# Side-chain changes in a nanobody against a bacterial dsDNA-mimic protein

The starting design is a 123-residue nanobody (VHH) that sits with its CDR3 across a helix and a neighbouring strand of the target, a bacterial dsDNA-mimic protein.

Target sequence: MHDVELWSLDELCDHAFAIFEELAVDNLTASDYQAYQQHYESQSYVDLVPPGEGWEELAGTELDPQLHFEAQIGLAGEAGAPDRVLARILLSRDKDESLCHALWRGQF

Starting nanobody: EVQLVESGGGLVQPGGSLTLSCAASGFTISNAYSAWYRQAPGKKRELVAGISSSGSKKYMDSVKGRFTISRDNAKNSVYLQMNSLRAEDTAVYYCATFVLLSKDDGGKFRRLWGQGTLVTVSS

Structure prediction before any mutation:
């Protein structure tokens, strides 16, 4: 048995935002990026959910629901409007696993 | 209701030291990832240091060995000890934490920000 060093869920949130923020300027439309820049302090969120369908094919690997999460980064909707999901990022809690695949708004 | 308040910023000469404080109210800091970010004028905000709920710490490369993040759960506060300050450390420093909004399937988190405290390193 080997010990796996895991991100806590709050560490995984920080990791997901870091990936998003590094890559967003090159992958979001100008409109979506401007919205993020204007509203990130009050409206941005990450929602850690089980990976949706299609990720095993895209990633080329079988996924483990105890280790693998889809981080949905977006802007919260105001006054009953729906949230605006900007990216879906497949991540692993295993600190030694280099799993990172992103779909940007418009690709999903 | 919930808030973070930073303090401790100021003007200091290169090589000097400052301690930044971040006091949380309306929630318990011990159960949350907390971090210090900084933003120089016209630049992107960047992560400086973080401390997890379990106490694991991380630092950006340029501050390792000079800055220390810590948490005092009794005072519901997070600190950044900054030593050997350099001109490039000049920025507004922001405290941030993640607030859990929902526990469904892992959870939905929002970052809560303080208003920032200015650190100026100038000869």
């Amino acid at each position: 048995m080997h010990d796996v060093e895991l991100w806590s869920l709050d560490e995984l949130c920080d990791h997901a935002f870091a990936i998003f923020e590094e890559l967003a300027v090159d992958n979001l439309t100008a409109s979506d990026y401007q919205a993020y820049q204007q509203h990130y302090e009050s409206q941005s969120y990450v929602d850690l959910v089980p990976p949706g369908e299609g990720w095993e094919e895209l990633a080329g690997t079988e996924l483990d629901p105890q280790l693998h999460f889809e981080a949905q980064i977006g802007l919260a909707g105001e006054a009953g409007a729906p949230d605006r999901v900007l990216a879906r990022i497949l991540l692993s809690r295993d600190k030694d696993e280099s799993l990172c695949h992103a779909l940007w708004r418009g690709q999903f | 209701e919930v808030q973070l308040v930073e303090s401790g910023g100021g003007l200091v000469q290169p090589g000097g030291s400052l301690t930044l404080s971040c006091a949380a109210s309306g929630f318990t800091i011990s159960n949350a990832y907390s971090a210090w970010y900084r933003q120089a004028p016209g630049k992107k905000r960047e992560l400086v240091a973080g401390i997890s709920s379990s106490g694991s710490k991380k630092y950006m490369d340029s501050v390792k060995g000079r800055f220390t993040i810590s948490r005092d759960n009794a005072k519901n506060s997070v600190y950044l000890q900054m030593n050997s300050l350099r001109a490039e450390d000049t920025a507004v420093y922001y405290c941030a934490t993640f607030v859990l909004l929902s526990k469904d399937d892992g959870g939905k988190f929002r970052r809560l920000w303080g208003q920032g405290t200015l650190v100026t390193v100038s000869s």

Numbering is sequential along each chain and follows no antibody scheme. All structures and binding outcomes here are computed, and none has been measured.

In CDR3, G107 and F109 form backbone hydrogen bonds with the target's L48 and V46, respectively. The F109 ring rests against target L9, C13, V46 and L48, while the binder's F98 covers target C13 and F17. Binder K108 lies against target D47, and framework W113 meets target E41.

## Round 1: S30G/G107A

In this binder, S30G/G107A is predicted to reduce binding sharply. Beforehand, S30 in CDR1 has no steady contact with the target, and G107 pairs with the backbone of target L48. The variant cannot be placed on the target with confidence, and neither change can be blamed individually. The starting design remains the running best.

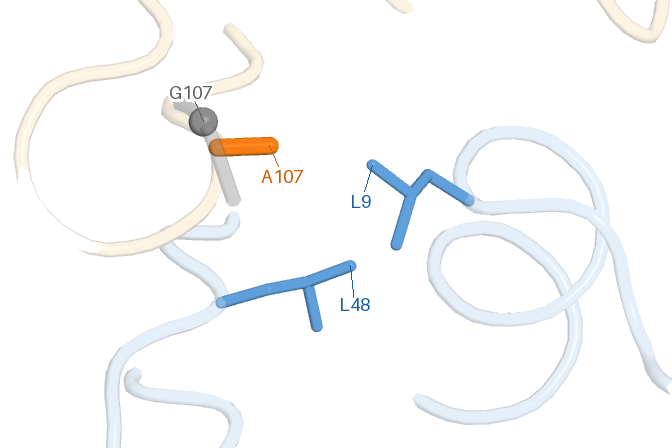
G107A beside target L9 and L48, with the old side chain in gray, the new one in orange and target residues in blue. Each close-up shows one of several predicted models, with close polar atoms joined by dashes; the text counts only contacts that most of the models share.

## Round 2: S56R

Following S56R, predicted binding to the target is greatly reduced. S56 in CDR2 has no consistent contact to lose, and the variant has no reliable pose, so the contacts do not explain the drop. Serine stays.

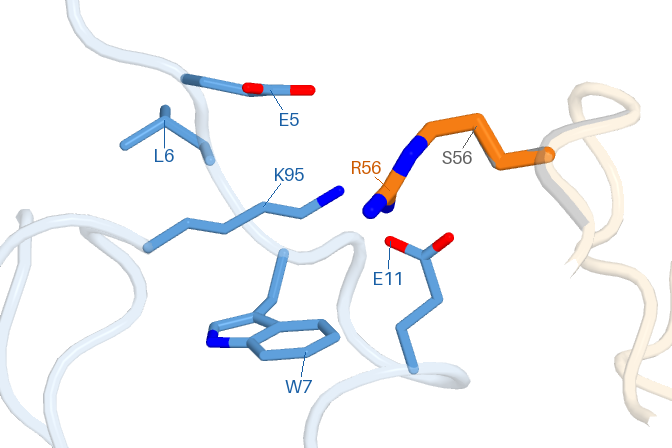
S56R near target E5, L6, W7, E11 and K95, with the variant laid onto the earlier design's pose.

## Round 3: A32G/S56N

For this binder, A32G/S56N is predicted to help binding. Position 32 in CDR1 only grazes target D10 as either alanine or glycine, but N56 gains a hydrogen bond to target E11. The binder's Y33 and S54 also engage E11, through packing and a hydrogen bond respectively, and framework R45 forms a salt bridge with target E41.

Asparagine may reach a carboxylate that serine misses, without the bulk of arginine, though this round cannot divide the credit between the changes. Both are carried into the new running best.

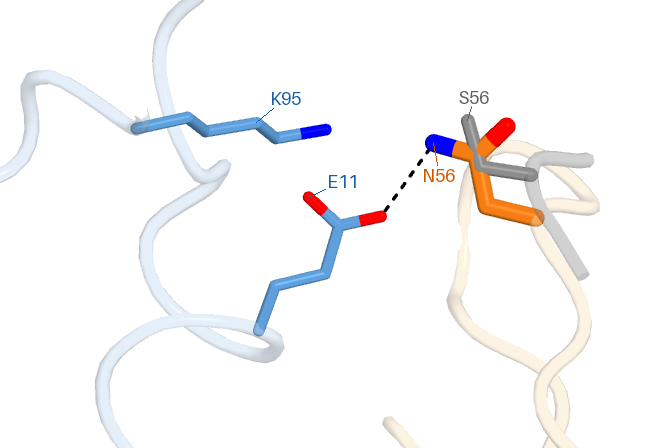
S56N with target E11 and K95.

## Round 4: G107A

The G107A variant, modelled in complex with the target, is seemingly a stronger binder. A107 keeps the backbone hydrogen bond to target L48 and adds packing against target L9. Covering that leucine with a methyl group plausibly outweighs the backbone hydrogen bonds lost between binder Y33 and target D10 and between binder G106 and target L48.

A107 joins the running best. Its poor showing in round 1 may therefore reflect the accompanying S30G or the different background.

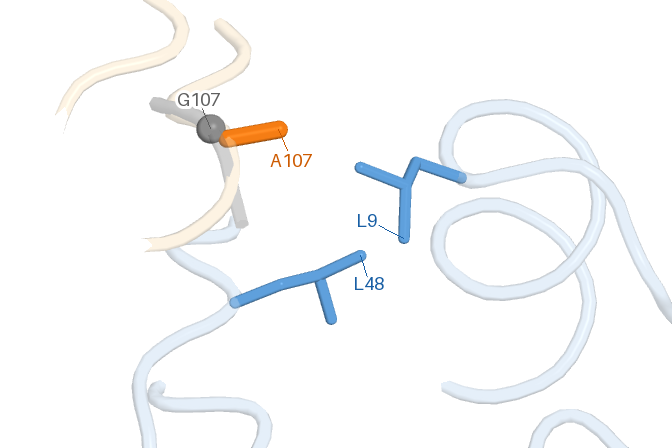
G107A with target L9 and L48.

## Round 5: K108L

In this binder, K108L is expected to reduce binding substantially. K108 in CDR3 lies against target D47, and leucine keeps that contact while also reaching target Y45. It removes a positive charge beside an aspartate, however, which probably costs more than the extra packing returns. The lysine is retained.

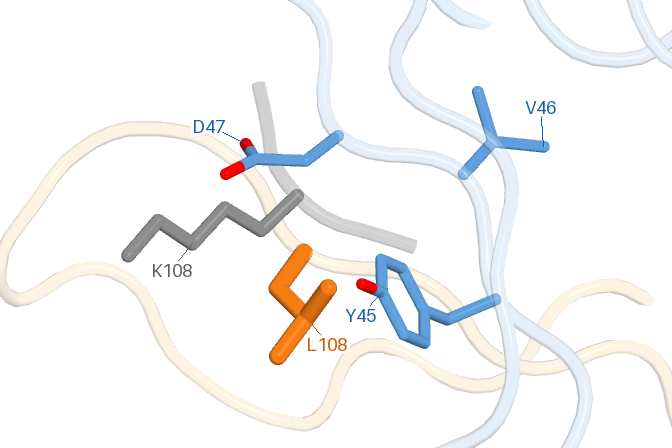
K108L alongside target Y45, V46 and D47.

## Round 6: G106Y

Following G106Y, computed binding is reduced. G106 in CDR3 only skims target L9, L48 and F69, whereas tyrosine settles against L48 and V49. Meanwhile, the binder's A107 loses its packing on target L9, suggesting that the ring gains its contacts by shifting its neighbour. The running best keeps glycine.

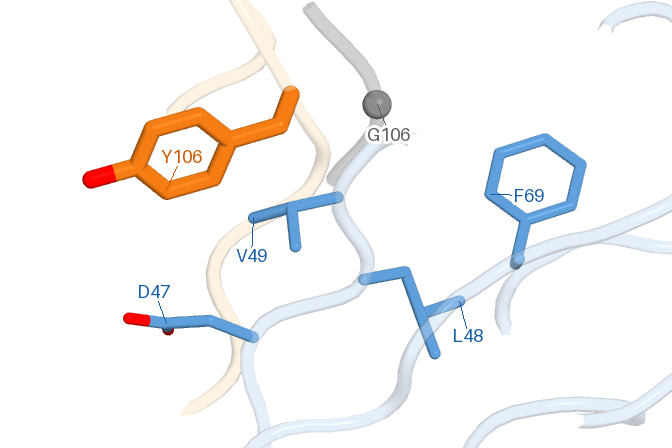
G106Y among target D47, L48, V49 and F69.

## Round 7: Y33H/S52H

For this binder, Y33H/S52H is predicted to hinder binding severely. In the running best, Y33 of CDR1 rests on target D10 and D14, and S52 of CDR2 sits against target E11 and hydrogen bonds to it. No dependable pose emerges for the variant. Histidine may fit this acidic helix poorly at either position, but the effects cannot be separated, and neither change is kept.

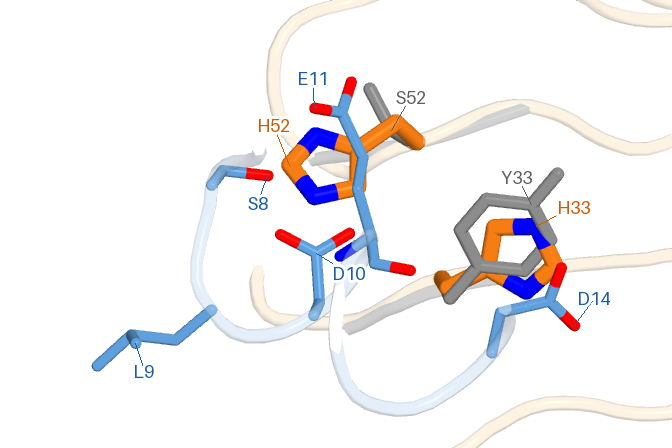
Y33H/S52H superimposed on the earlier design's pose, with target S8, L9, D10, E11 and D14.

## Round 8: G32A

Modelled with the target, the G32A variant appears to be a much weaker binder. Either residue makes only glancing contact with target D10, yet with alanine the binder's A107 no longer packs against target L9. The effect is probably indirect, through the shape of CDR1 or the seating of the nanobody.

Because this reverses only part of round 3, it shows that glycine matters in its own right in the current background. G32 stays.

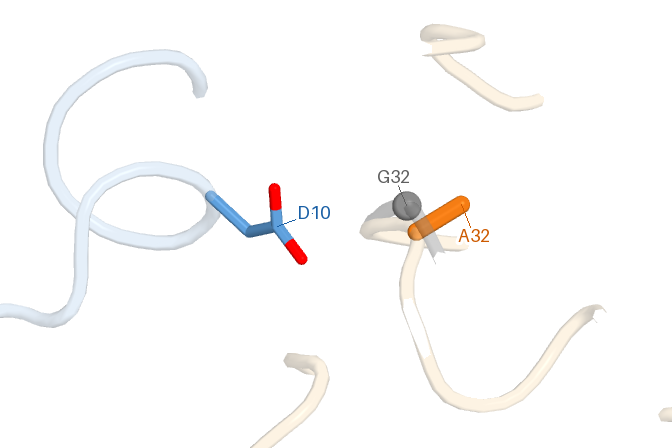
G32A next to target D10.

## Round 9: S54V

In this binder, S54V leaves predicted binding about the same. The hydrogen bond from S54 in CDR2 to target E11 gives way to faint contact with target S8 and E11. That bond seems dispensable, perhaps because the binder's S52 and N56 can serve the same carboxylate. With no clear gain, the running best keeps serine.

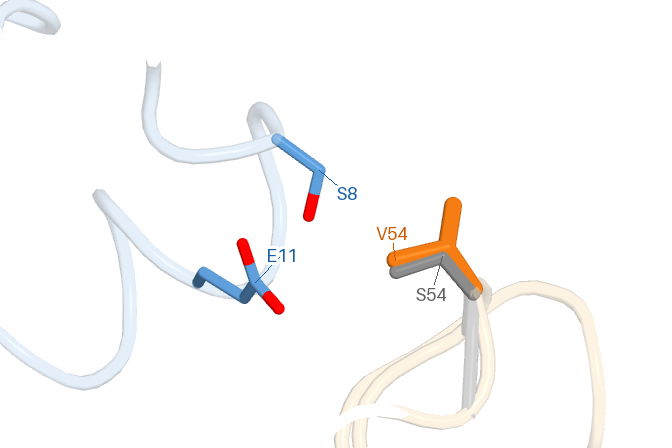
S54V with target S8 and E11.

## Round 10: S53R/D105I

Following S53R/D105I, predicted binding falls steeply. S53 in CDR2 normally holds target D10 through backbone and side-chain hydrogen bonds, while D105 in CDR3 just brushes target L48, V49 and P50. The variant's placement is uncertain. Disturbing the close fit at D10 is a reasonable suspect, but D105I may contribute, and both changes are dropped.

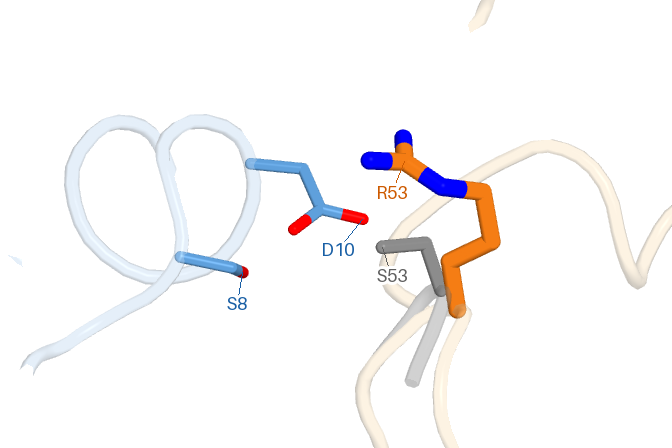
S53R near target S8 and D10.

## Round 11: R110T

For this binder, R110T is expected to hinder binding markedly. R110 in CDR3 lightly touches target Q43, S44, Y45 and A76, and threonine reaches only S44 and Y45. A new salt bridge between binder K108 and target D83 does not rescue the variant.

Such light contacts hardly explain so large a drop, although losing a positive charge near an acidic target might. Arginine is retained.

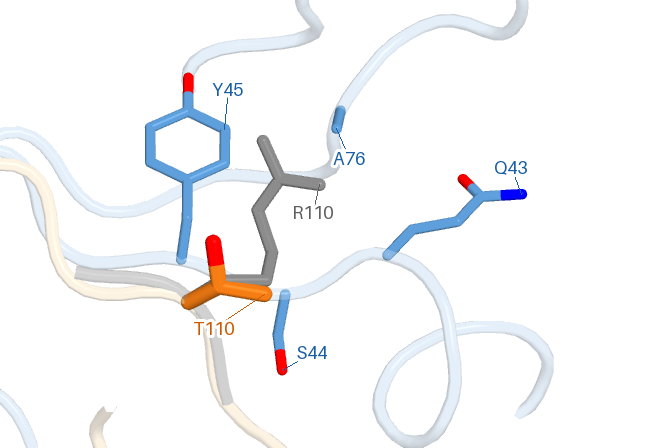
R110T with target Q43, S44, Y45 and A76.

## Round 12: A107L

The A107L variant, modelled in the complex, is seemingly a far weaker binder. The backbone hydrogen bond to target L48 survives, but the packing against target L9 disappears despite the larger side chain. Taken with round 4, this suggests a space that suits a methyl group and cannot seat a leucine. Alanine stays.

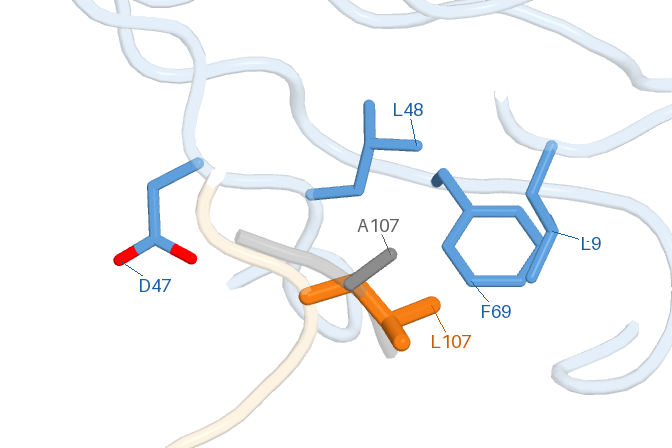
A107L among target L9, D47, L48 and F69.

## Round 13: S54G/F109N

In this binder, S54G/F109N greatly reduces predicted binding. F109 in the running best packs against target L9, D10 and C13 and pairs with the backbone of target V46. The variant adopts a different pose, in which N109 hydrogen bonds to the backbone of target E41 and G54 loses serine's bond to target E11.

Since position 54 tolerates valine, losing the aromatic anchor is the likelier cause, though F109N is not tested alone. Neither change goes forward.

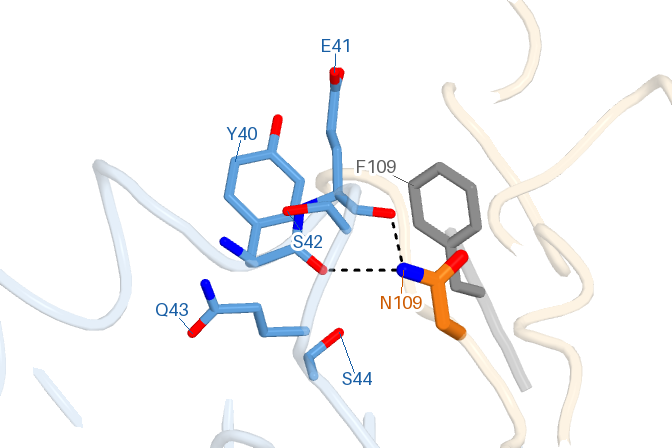
F109N with target Y40, E41, S42, Q43 and S44, with the old binder laid onto the new pose.

## Round 14: S53Y

Following S53Y, computed binding is much reduced. The small serine hydrogen bonds to target D10 through both its backbone and its hydroxyl, and the tyrosine variant finds no convincing pose. Tyrosine also has a hydroxyl, but presumably carries it too far from the backbone to do the same job. S53 is kept.

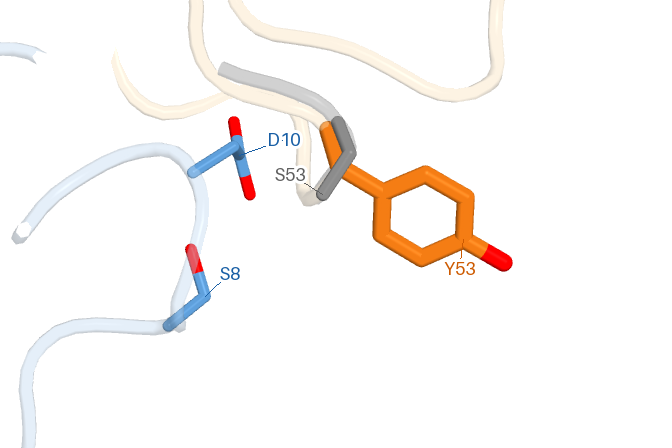
S53Y overlaid on the earlier design's pose, beside target S8 and D10.

## Round 15: G32H

For this binder, G32H is predicted to hinder binding strongly. Histidine still only grazes target D10. Binder Y33 regains a backbone hydrogen bond to that aspartate, but in CDR3, A107 and R111 lose their packing on target L9 and S44, respectively.

Alanine and histidine at position 32 both cost the L9 contact, so a side chain here may disturb how CDR3 sits. Glycine remains.

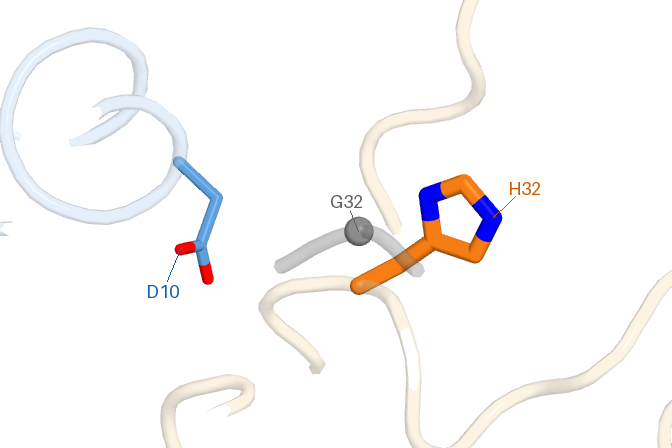
G32H next to target D10.

## Round 16: K58Y

As modelled, the K58Y variant looks like a much weaker binder. K58 in CDR2 forms a salt bridge with target D14, which a neutral tyrosine cannot reproduce. That loss is a plausible cause, although the variant is not placed reliably enough to inspect its contacts. The running best is unchanged.

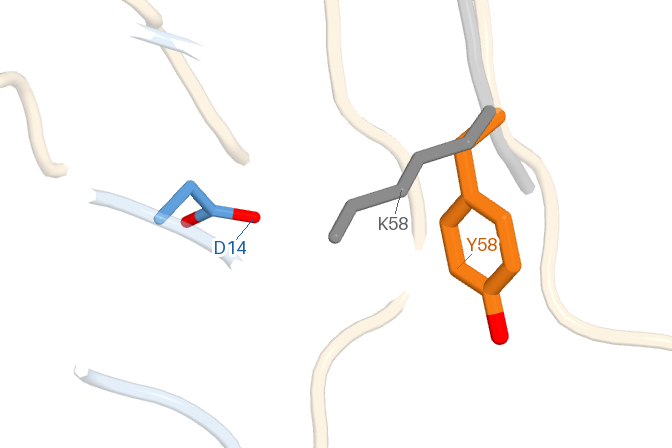
K58Y with target D14.

## Round 17: F98W

In this binder, F98W is predicted to boost binding. F98 in CDR3 lies against target C13, D14, F17 and V46. Tryptophan keeps those contacts, extends to target S44 and Y45, and hydrogen bonds to D14. The larger indole seems to span helix and strand more fully, and its NH supplies a donor that phenylalanine lacks.

Elsewhere, binder K108 gains a salt bridge with target D83 and binder R110 packs against target A76, while framework R45 and W113 lose their hydrogen bond and packing, respectively, with target Y40. W98 is carried forward.

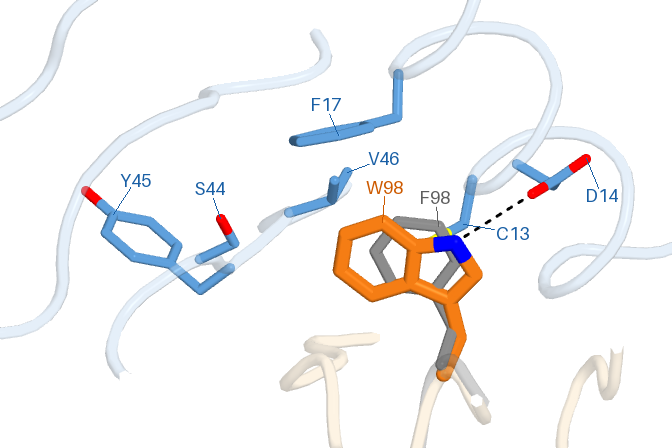
F98W among target C13, D14, F17, S44, Y45 and V46.

## The resulting design

The overall best is A32G/S56N/F98W/G107A. It has a confidently modelled interface and is predicted to bind far better than the starting design.

Final nanobody: EVQLVESGGGLVQPGGSLTLSCAASGFTISNGYSAWYRQAPGKKRELVAGISSSGNKKYMDSVKGRFTISRDNAKNSVYLQMNSLRAEDTAVYYCATWVLLSKDDGAKFRRLWGQGTLVTVSS

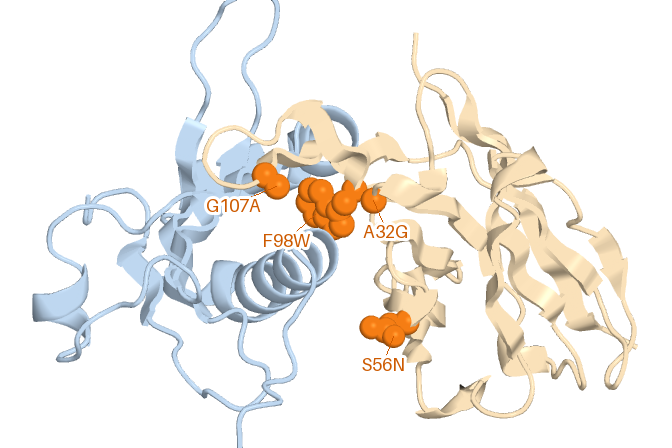
The whole final complex, with the target in pale blue, the binder in pale orange and the side chains that differ from the start as orange spheres.

## What this target wants from a binder

On the target's acidic helix, the predictions favor compact hydrogen-bond donors and a well-placed positive charge. The binder's S53 serves target D10, its S52 and N56 serve E11, and its K58 pairs with D14, while its Y33 lies across these acids. Binder position 32 does best as glycine, and position 54 accepts serine or valine.

Along the target's strand, they favor backbone pairing from binder A107, F109 and R111 to target L48, V46 and S44. The preferred side chains are tryptophan at 98 and probably phenylalanine at 109, with just a methyl group at 107 against target L9. The long, positive side chains at 108 and 110 are also worth keeping.

The predictions argue against bulky residues at binder positions 53, 56, 106 and 107, adding a side chain at 32, and removing the charge at 58, 108 or 110. Extra packing appears to pay when it preserves those charges and the existing fit against target L9.